Researcher: An isoleucine sits amid lysine and arginine side chains on a strand of our target, the urease accessory protein UreE from Bacillaceae.

The target sequence is: MIVEQIVTNIEQMDKEEVAKRHKEKVYLESAHLVKRIQRVTTDHGTEIGIRLKEPRDLVAGDVLYMDDKNMIVIDVISDDLLIICPRSLNEMGTIAHQLGNRHLPAQFEGDEMLVQYDYLVEELLQNLQIPYKREDRKVKQAFRHIGHSHD

The starting minibinder is: MIMVFRAVGEDKHGNRWTIAAFFSEEKVEEYTNDFVDNIPDDSPVIDLWEEMIPLDDFLKELAQ

Backbone model:
């Protein structure tokens, strides 16, 4: 099966439409969400060639295939993250500047900055006394460098 | 810092290579779109993505 475009995203569907269909999952590492071409296998053993015609990243909940009874959906494997919890705009500015100088990809959720675990980043946060936690978390989108556009 | 925007391919054995590299994000996007539209059936590329890499790191890769 070849998929050249994404049908929809599960978060944009009516809950009843989602609930009535059997789900096959494609579990992807977050790093693979940027791939325009990749071969994947569902949790039911279905082989899929993804070949996106439009320049965009895959996101969690993207529907690769849908009919009246079935759907195939992207699910993202948890990442080992540093969840950076600055107490002020000054703290957020300080850490965002430091990590930006290192070209580290990041995401922002509310007041939190998310980066993949790196012991050097943890050391930096400790030295700056900026609150953080380490946890496994599913991200919705790929990590990209701050300030660069992506589809 | 100077950044390189590249299209990267990977084959079924996990071998990676830079297919094309540019100093412009727009150029790598254009290249990748054309590549996908014209990929032959017997292409060794089974995974394809764009990425940004510092020029210094890119040059280190080439020196290996």
């Amino acid at each position: 099966m070849i998929v050249e475009q994404i049908v929809t995203n599960i978060e944009q569907m009516d809950k009843e439409e989602v609930a009535k269909r059997h789900k096959e999952k494609v579990y992807l590492e977050s790093a693979h969400l940027v791939k325009r071409i990749q071969r994947v296998t569902t949790d039911h053993g279905t082989e899929i060639g993804i070949r996106l015609k439009e320049p965009r990243d895959l996101v969690a909940g993207d529907v690769l295939y849908m009919d009246d009874k079935n759907m195939i959906v992207i699910d993202v494997i948890s990442d080992d993250l540093l969840i950076i919890c600055p107490r002020s705009l000054n703290e957020m500015g300080t850490i965002a500047h430091q990590l930006g100088n290192r070209h580290l990809p990041a995401q922002f959720e509310g007041d939190e900055m998310l980066v993949q675990y790196d012991y050097l980043v943890e050391e930096l946060l400790q030295n700056l006394q900026i609150p953080y936690k380490r946890e496994d978390r599913k991200v919705k989108q790929a990590f990209r460098h701050i300030g660069h556009s992506h589809d | 810092m100077i950044m390189v925007f590249r299209a990267v391919g990977e084959d079924k054995h996990g071998n990676r290579w830079t297919i094309a590299a540019f100093f412009s994000e727009e150029k790598v996007e254009e290249y990748t779109n054309d590549f996908v539209d014209n990929i032959p059936d017997d292409s060794p590329v089974i995974d394809l993505w764009e990425e940004m890499i510092p020029l210094d790191d890119f040059l280190k890769e080439l020196a290996q």

How do they meet?

Modeller: Binder strand 3 pairs with that strand, and binder L48 and V36 rest on the isoleucine, I37. Every structure and outcome here comes from computation, not an assay. Each round makes replacements in the reference, the best binder so far.

Researcher: Is the binder worse after T32->E, D47->T and W49->F?

Modeller: Yes, it is predicted to bind far worse. In the reference, binder T32 touches target R36, D47 forms a salt bridge with target K35, and W49 covers target V34 and K35. The variant has no reliable pose, but losing the bridge and shrinking the ring may both hurt.

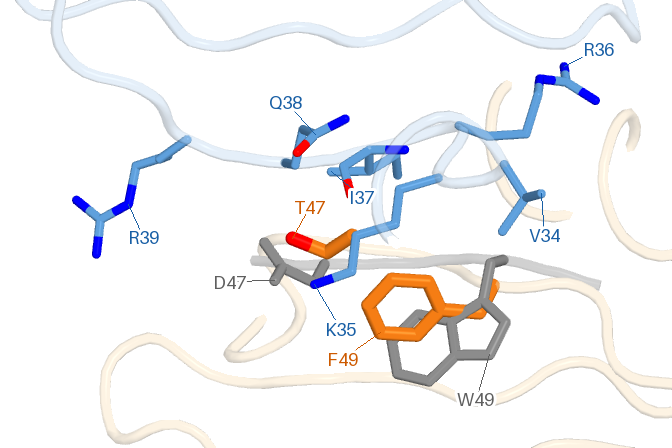
D47->T and W49->F are overlaid on the reference pose beside target V34, K35 and Q38, with old side chains gray, new ones orange and target residues blue. These views use one predicted model apiece and draw its polar contacts as dashes; the text counts only contacts that most of the models share.

Researcher: Are F5->L, E25->D and V36->I bad news for binding?

Modeller: Yes, predicted binding suffers. Binder F5 and E25 only graze the target, while V36 on helix 1 fits against target I37 and R51. Isoleucine might crowd that spot, though the new placement is uncertain.

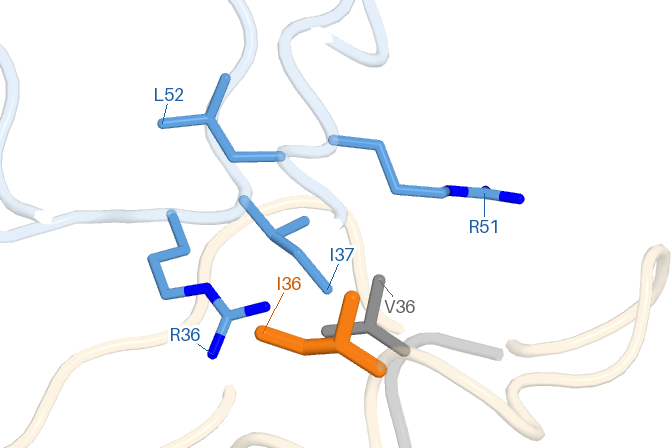
V36->I is shown with target I37 and R51.

Researcher: Are I46->Q and D47->F expected to increase affinity?

Modeller: No, a large decrease is expected. Binder I46 shares a backbone hydrogen bond with target Q38, and phenylalanine cannot reproduce D47's salt bridge to target K35. Strand pairing may suffer, but no dependable pose emerges to show it.

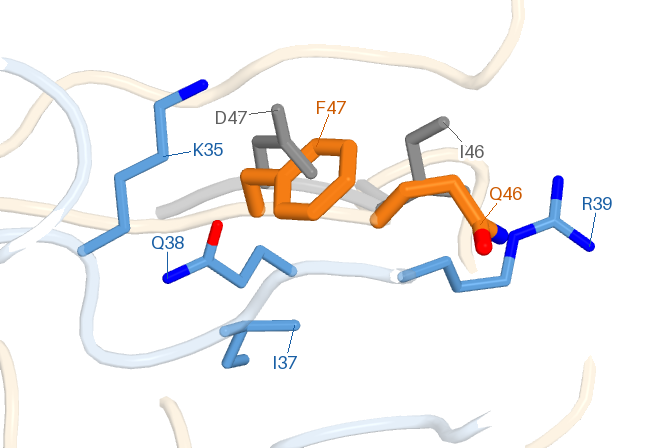
I46->Q and D47->F are overlaid on the reference pose near target K35 and Q38.

Researcher: What happens with E25->H, I46->M and W49->V?

Modeller: Predicted binding gets weaker, and the docking becomes unclear. On binder strand 3, valine probably covers less of target V34 and K35 than tryptophan's broad ring does, though the other replacements may contribute.

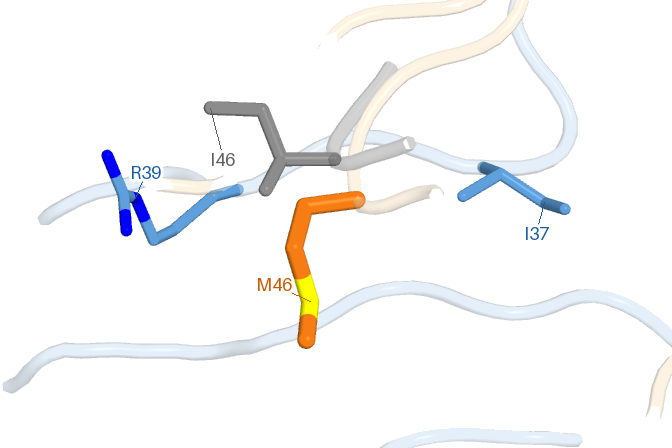
I46->M is shown with target I37 and R39.

Researcher: Do M1->Q, E25->H and W49->L make a worse binder?

Modeller: Yes, a far worse one in the prediction, with no trustworthy pose. The binder gives up the loop methionine lying on target H103 and the ring beside target K35, so lost nonpolar packing is a plausible cause.

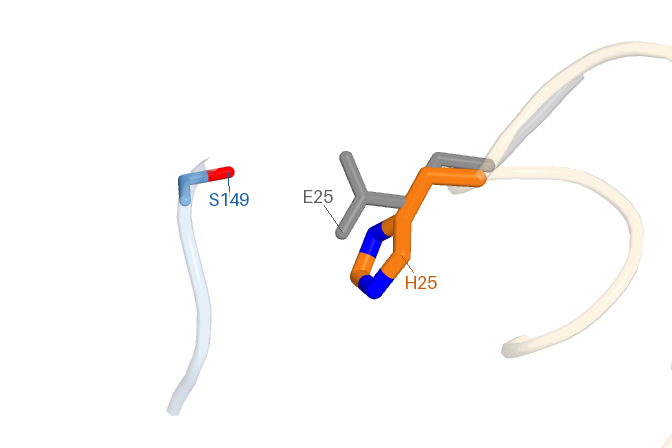
E25->H is overlaid on the reference pose near target S149.

Researcher: Are F5->Y and T32->D bad news?

Modeller: Yes, modelled binding suffers. Binder T32 leans on target R36, so an acid there looks complementary, yet the variant cannot be placed with confidence. Aspartate's poor fit in helices may matter, as may the change on strand 1.

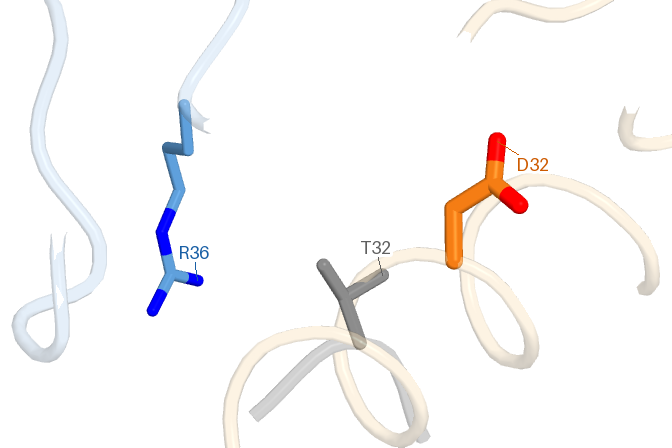
T32->D is shown with target R36.

Researcher: Should M3->F and N33->I raise affinity?

Modeller: No, little change is expected, and the reference stays. Binder F3 meets target H103 as methionine does. Binder I33 still touches target P55 but cannot hydrogen-bond to target R36, and binder I39 leaves target R51. Those contacts seem dispensable, unless the new side chains compensate.

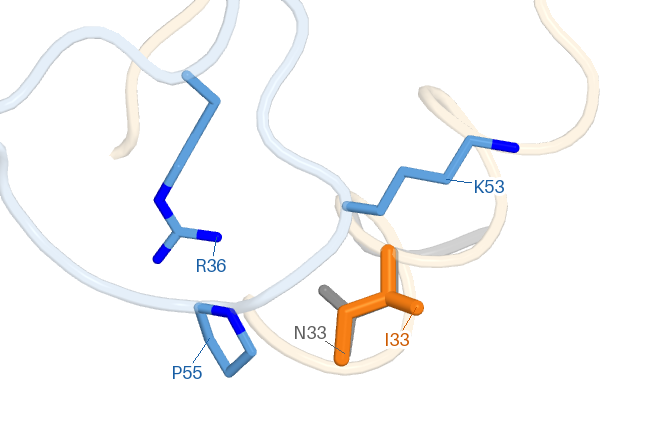
N33->I is shown with target R36, K53 and P55.

Researcher: What if we go with I46->H, D47->N and L48->Q?

Modeller: Computed binding weakens, leaving the pose unresolved. Binder L48 makes backbone hydrogen bonds to target R36 and I37 and lays its side chain on I37. Polar glutamine probably suits that hydrophobic contact less, while asparagine removes the charge facing target K35.

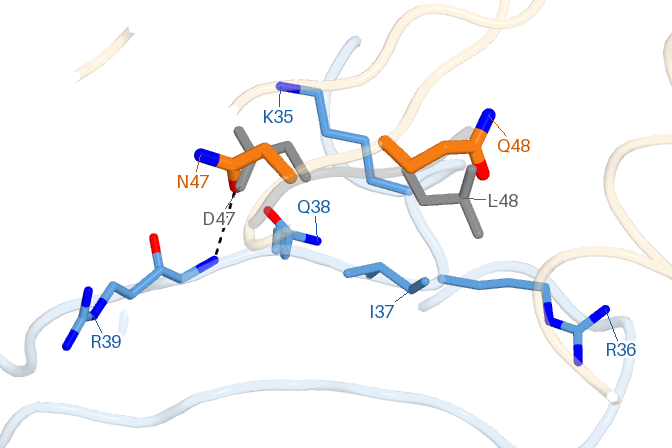
D47->N and L48->Q are shown with target K35, R36 and I37.

Researcher: Is the binder worse after D47->Q and E50->P?

Modeller: No, it is predicted to bind better and becomes the reference. Binder Q47 trades the salt bridge to target K35 for a hydrogen bond and stays against target Q38. Binder P50 only brushes target V34 and R144. On the helix, binder E25 gains a salt bridge to target R144, and E29 to target R36 and R144, while binder M52 leaves target H148. Proline may restrain strand 3 usefully, but neither replacement is tested alone.

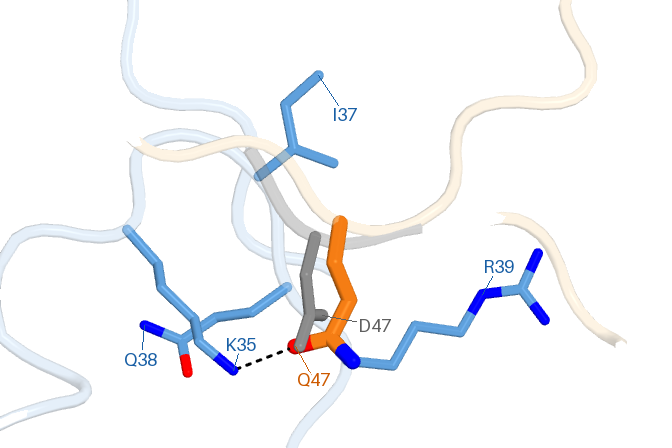
D47->Q is shown with target K35 and Q38.

Researcher: Are M1->N, F5->L and W49->D bad news?

Modeller: Yes, predicted binding suffers badly, with no credible pose. Aspartate at binder position 49 could attract target K35, but probably cannot replace a ring lying along the lysine's carbon chain. The binder also loses its methionine at target H103.

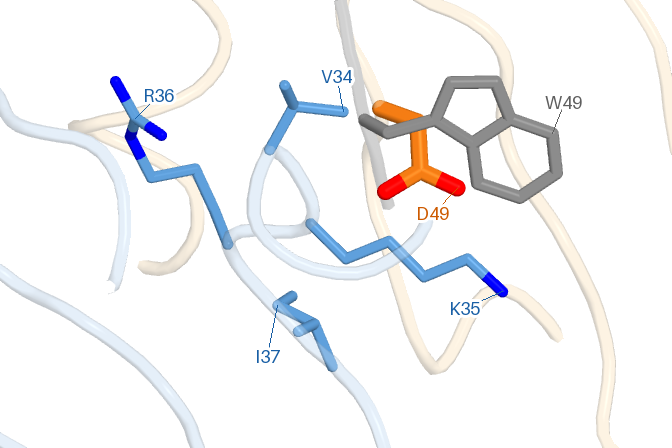
W49->D is overlaid on the reference pose near target V34 and K35.

Researcher: Are E25->H and D37->L expected to increase affinity?

Modeller: No, a steep drop is expected. Binder E25 now has a salt bridge to target R144 and a hydrogen bond to target H148, whereas D37 hardly reaches target K53. Removing helix acids near this basic surface may be costly, though the new geometry is uncertain.

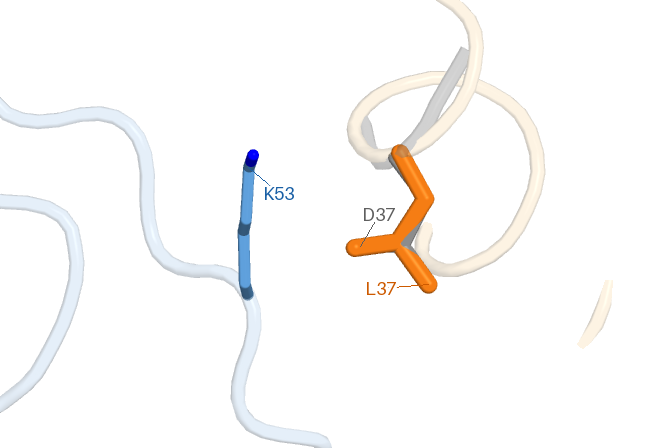
D37->L is overlaid on the reference pose near target K53.

Researcher: What happens with Q47->Y and P50->E?

Modeller: Modelled binding gets weaker. Binder Y47 lies against target K35 and Q38 without glutamine's hydrogen bond. The salt bridges from binder E25 and E29 disappear, and binder R16 comes near target K35, where like charges may repel.

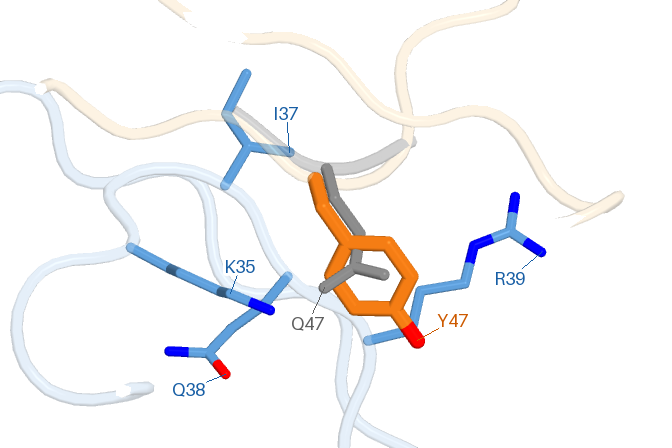
Q47->Y is shown with target K35 and Q38.

Researcher: Do E25->L, V36->D and P50->W leave a worse binder?

Modeller: Yes, predicted binding is far worse and the pose is unsettled. Aspartate puts a charge where binder V36 meets target I37, which is probably unfavorable. Leucine also cannot make binder E25's polar bonds, and tryptophan adds bulk to strand 3.

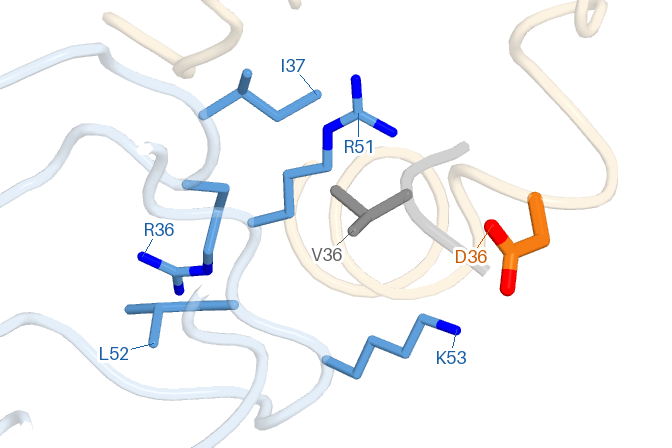
V36->D is overlaid on the reference pose near target I37 and R51.

Researcher: Are F5->T, R16->Q and I19->L bad news?

Modeller: No, good news: predicted binding rises, and this becomes the reference. These positions on binder strands 1 and 2 make no lasting target contact before or after. Binder P50 settles onto target V34, while the salt bridges from binder E25 and E29 vanish. The contacts do not clearly explain the gain.

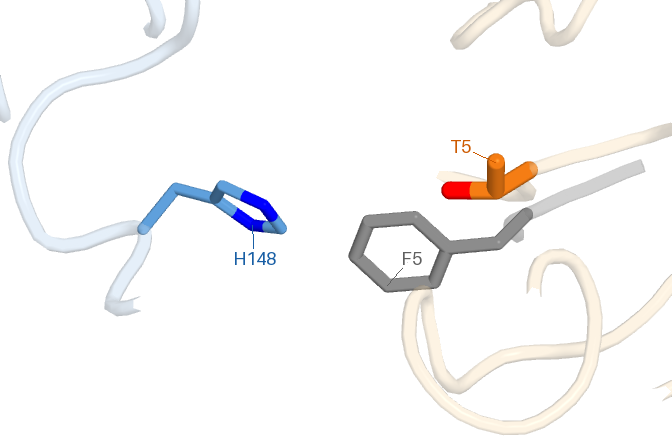
F5->T is shown with target H148.

Researcher: Should N33->D and L48->K increase affinity?

Modeller: No, a large decrease is expected, with no convincing pose. Lysine brings a positive charge to the binder's contact with target I37, among basic neighbors, which is a likely mismatch. Changing binder N33, the hydrogen-bond partner of target R36, may contribute.

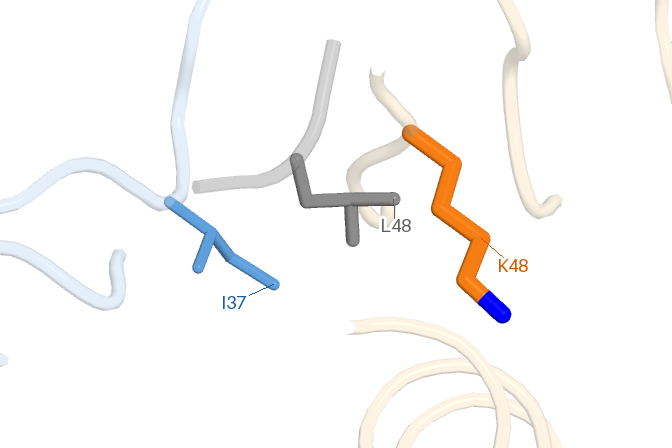
L48->K is shown with target I37.

Researcher: What happens with D37->R, D41->P and L48->E?

Modeller: Computed binding gets much weaker. Binder E48 keeps the backbone bonds and still touches target I37, and binder E29 regains a salt bridge to target R36. Binder R37 and P41 have no stable target contact. Partly burying a charge against isoleucine may be the cost, although the other replacements could disturb the fold.

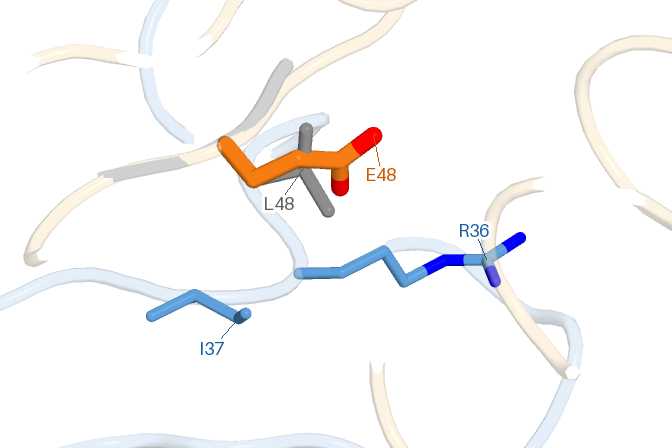
L48->E is shown with target R36 and I37.

Researcher: Is the binder worse after K27->E, V28->L and I46->V?

Modeller: No, it is predicted to bind better and becomes the reference. Binder V46 rests on target R39, as I46 does by this stage, and binder positions 27 and 28 stay off the interface. Contacts leave the gain unexplained, though leucine generally suits helices and valine suits strands.

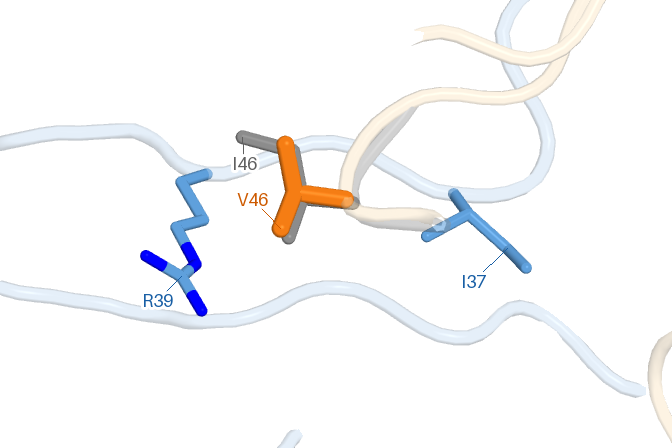
I46->V is shown with target I37 and R39.

Researcher: Are D37->P and L48->A bad news?

Modeller: Yes, predicted binding suffers greatly. Binder A48 retains the backbone bonds and touches target I37, and binder P37 now presses on target K53. However, binder F35 loses target I37 and binder V36 loses target K53. Alanine may leave a gap, and proline may distort the helix.

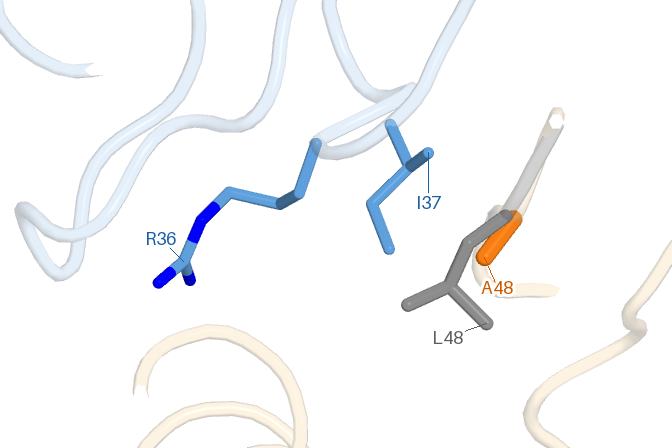
L48->A is shown with target R36 and I37.

Researcher: Which design is best overall?

Modeller: The one carrying F5->T, R16->Q, I19->L, K27->E, V28->L, I46->V, D47->Q and E50->P. It is predicted to bind far better than the start, with a confidently modelled interface.

Its sequence is: MIMVTRAVGEDKHGNQWTLAAFFSEEELEEYTNDFVDNIPDDSPVVQLWPEMIPLDDFLKELAQ

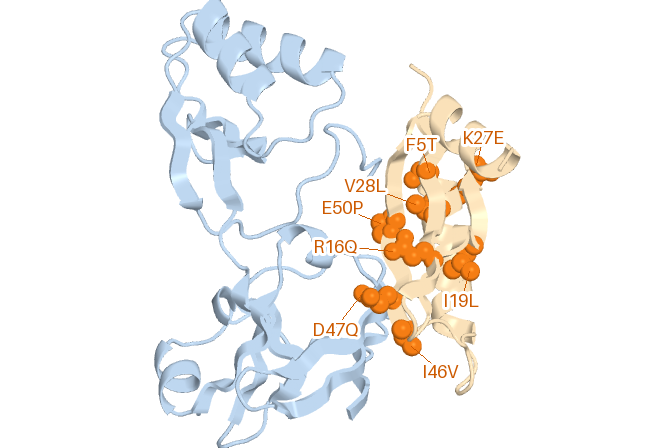
The final complex shows the target in pale blue and the binder in pale orange, with side chains that differ from the start as orange spheres.

Researcher: What does this target want from a binder?

Modeller: The predictions favor a binder strand paired with the backbone of target R36 and I37, with hydrophobic binder L48, F35 and V36 gathered around I37. Along that strand, they favor compact V46 on target R39, polar Q47 hydrogen-bonding to target K35, a broad W49 ring on the same lysine, P50 on target V34 and M52 on target H145. From the binder helix, small polar T32 and N33 meet target R36, and E25 meets target H148.

Replacements always come in groups here, so individual blame is an inference. Still, the predictions disfavor charged, polar or tiny side chains at binder position 48, smaller ones at 49, acids at 32 or 36, and changes at 25 or 37. Although the site is rich in positive charge, they seem to favor preserved packing over extra salt bridges.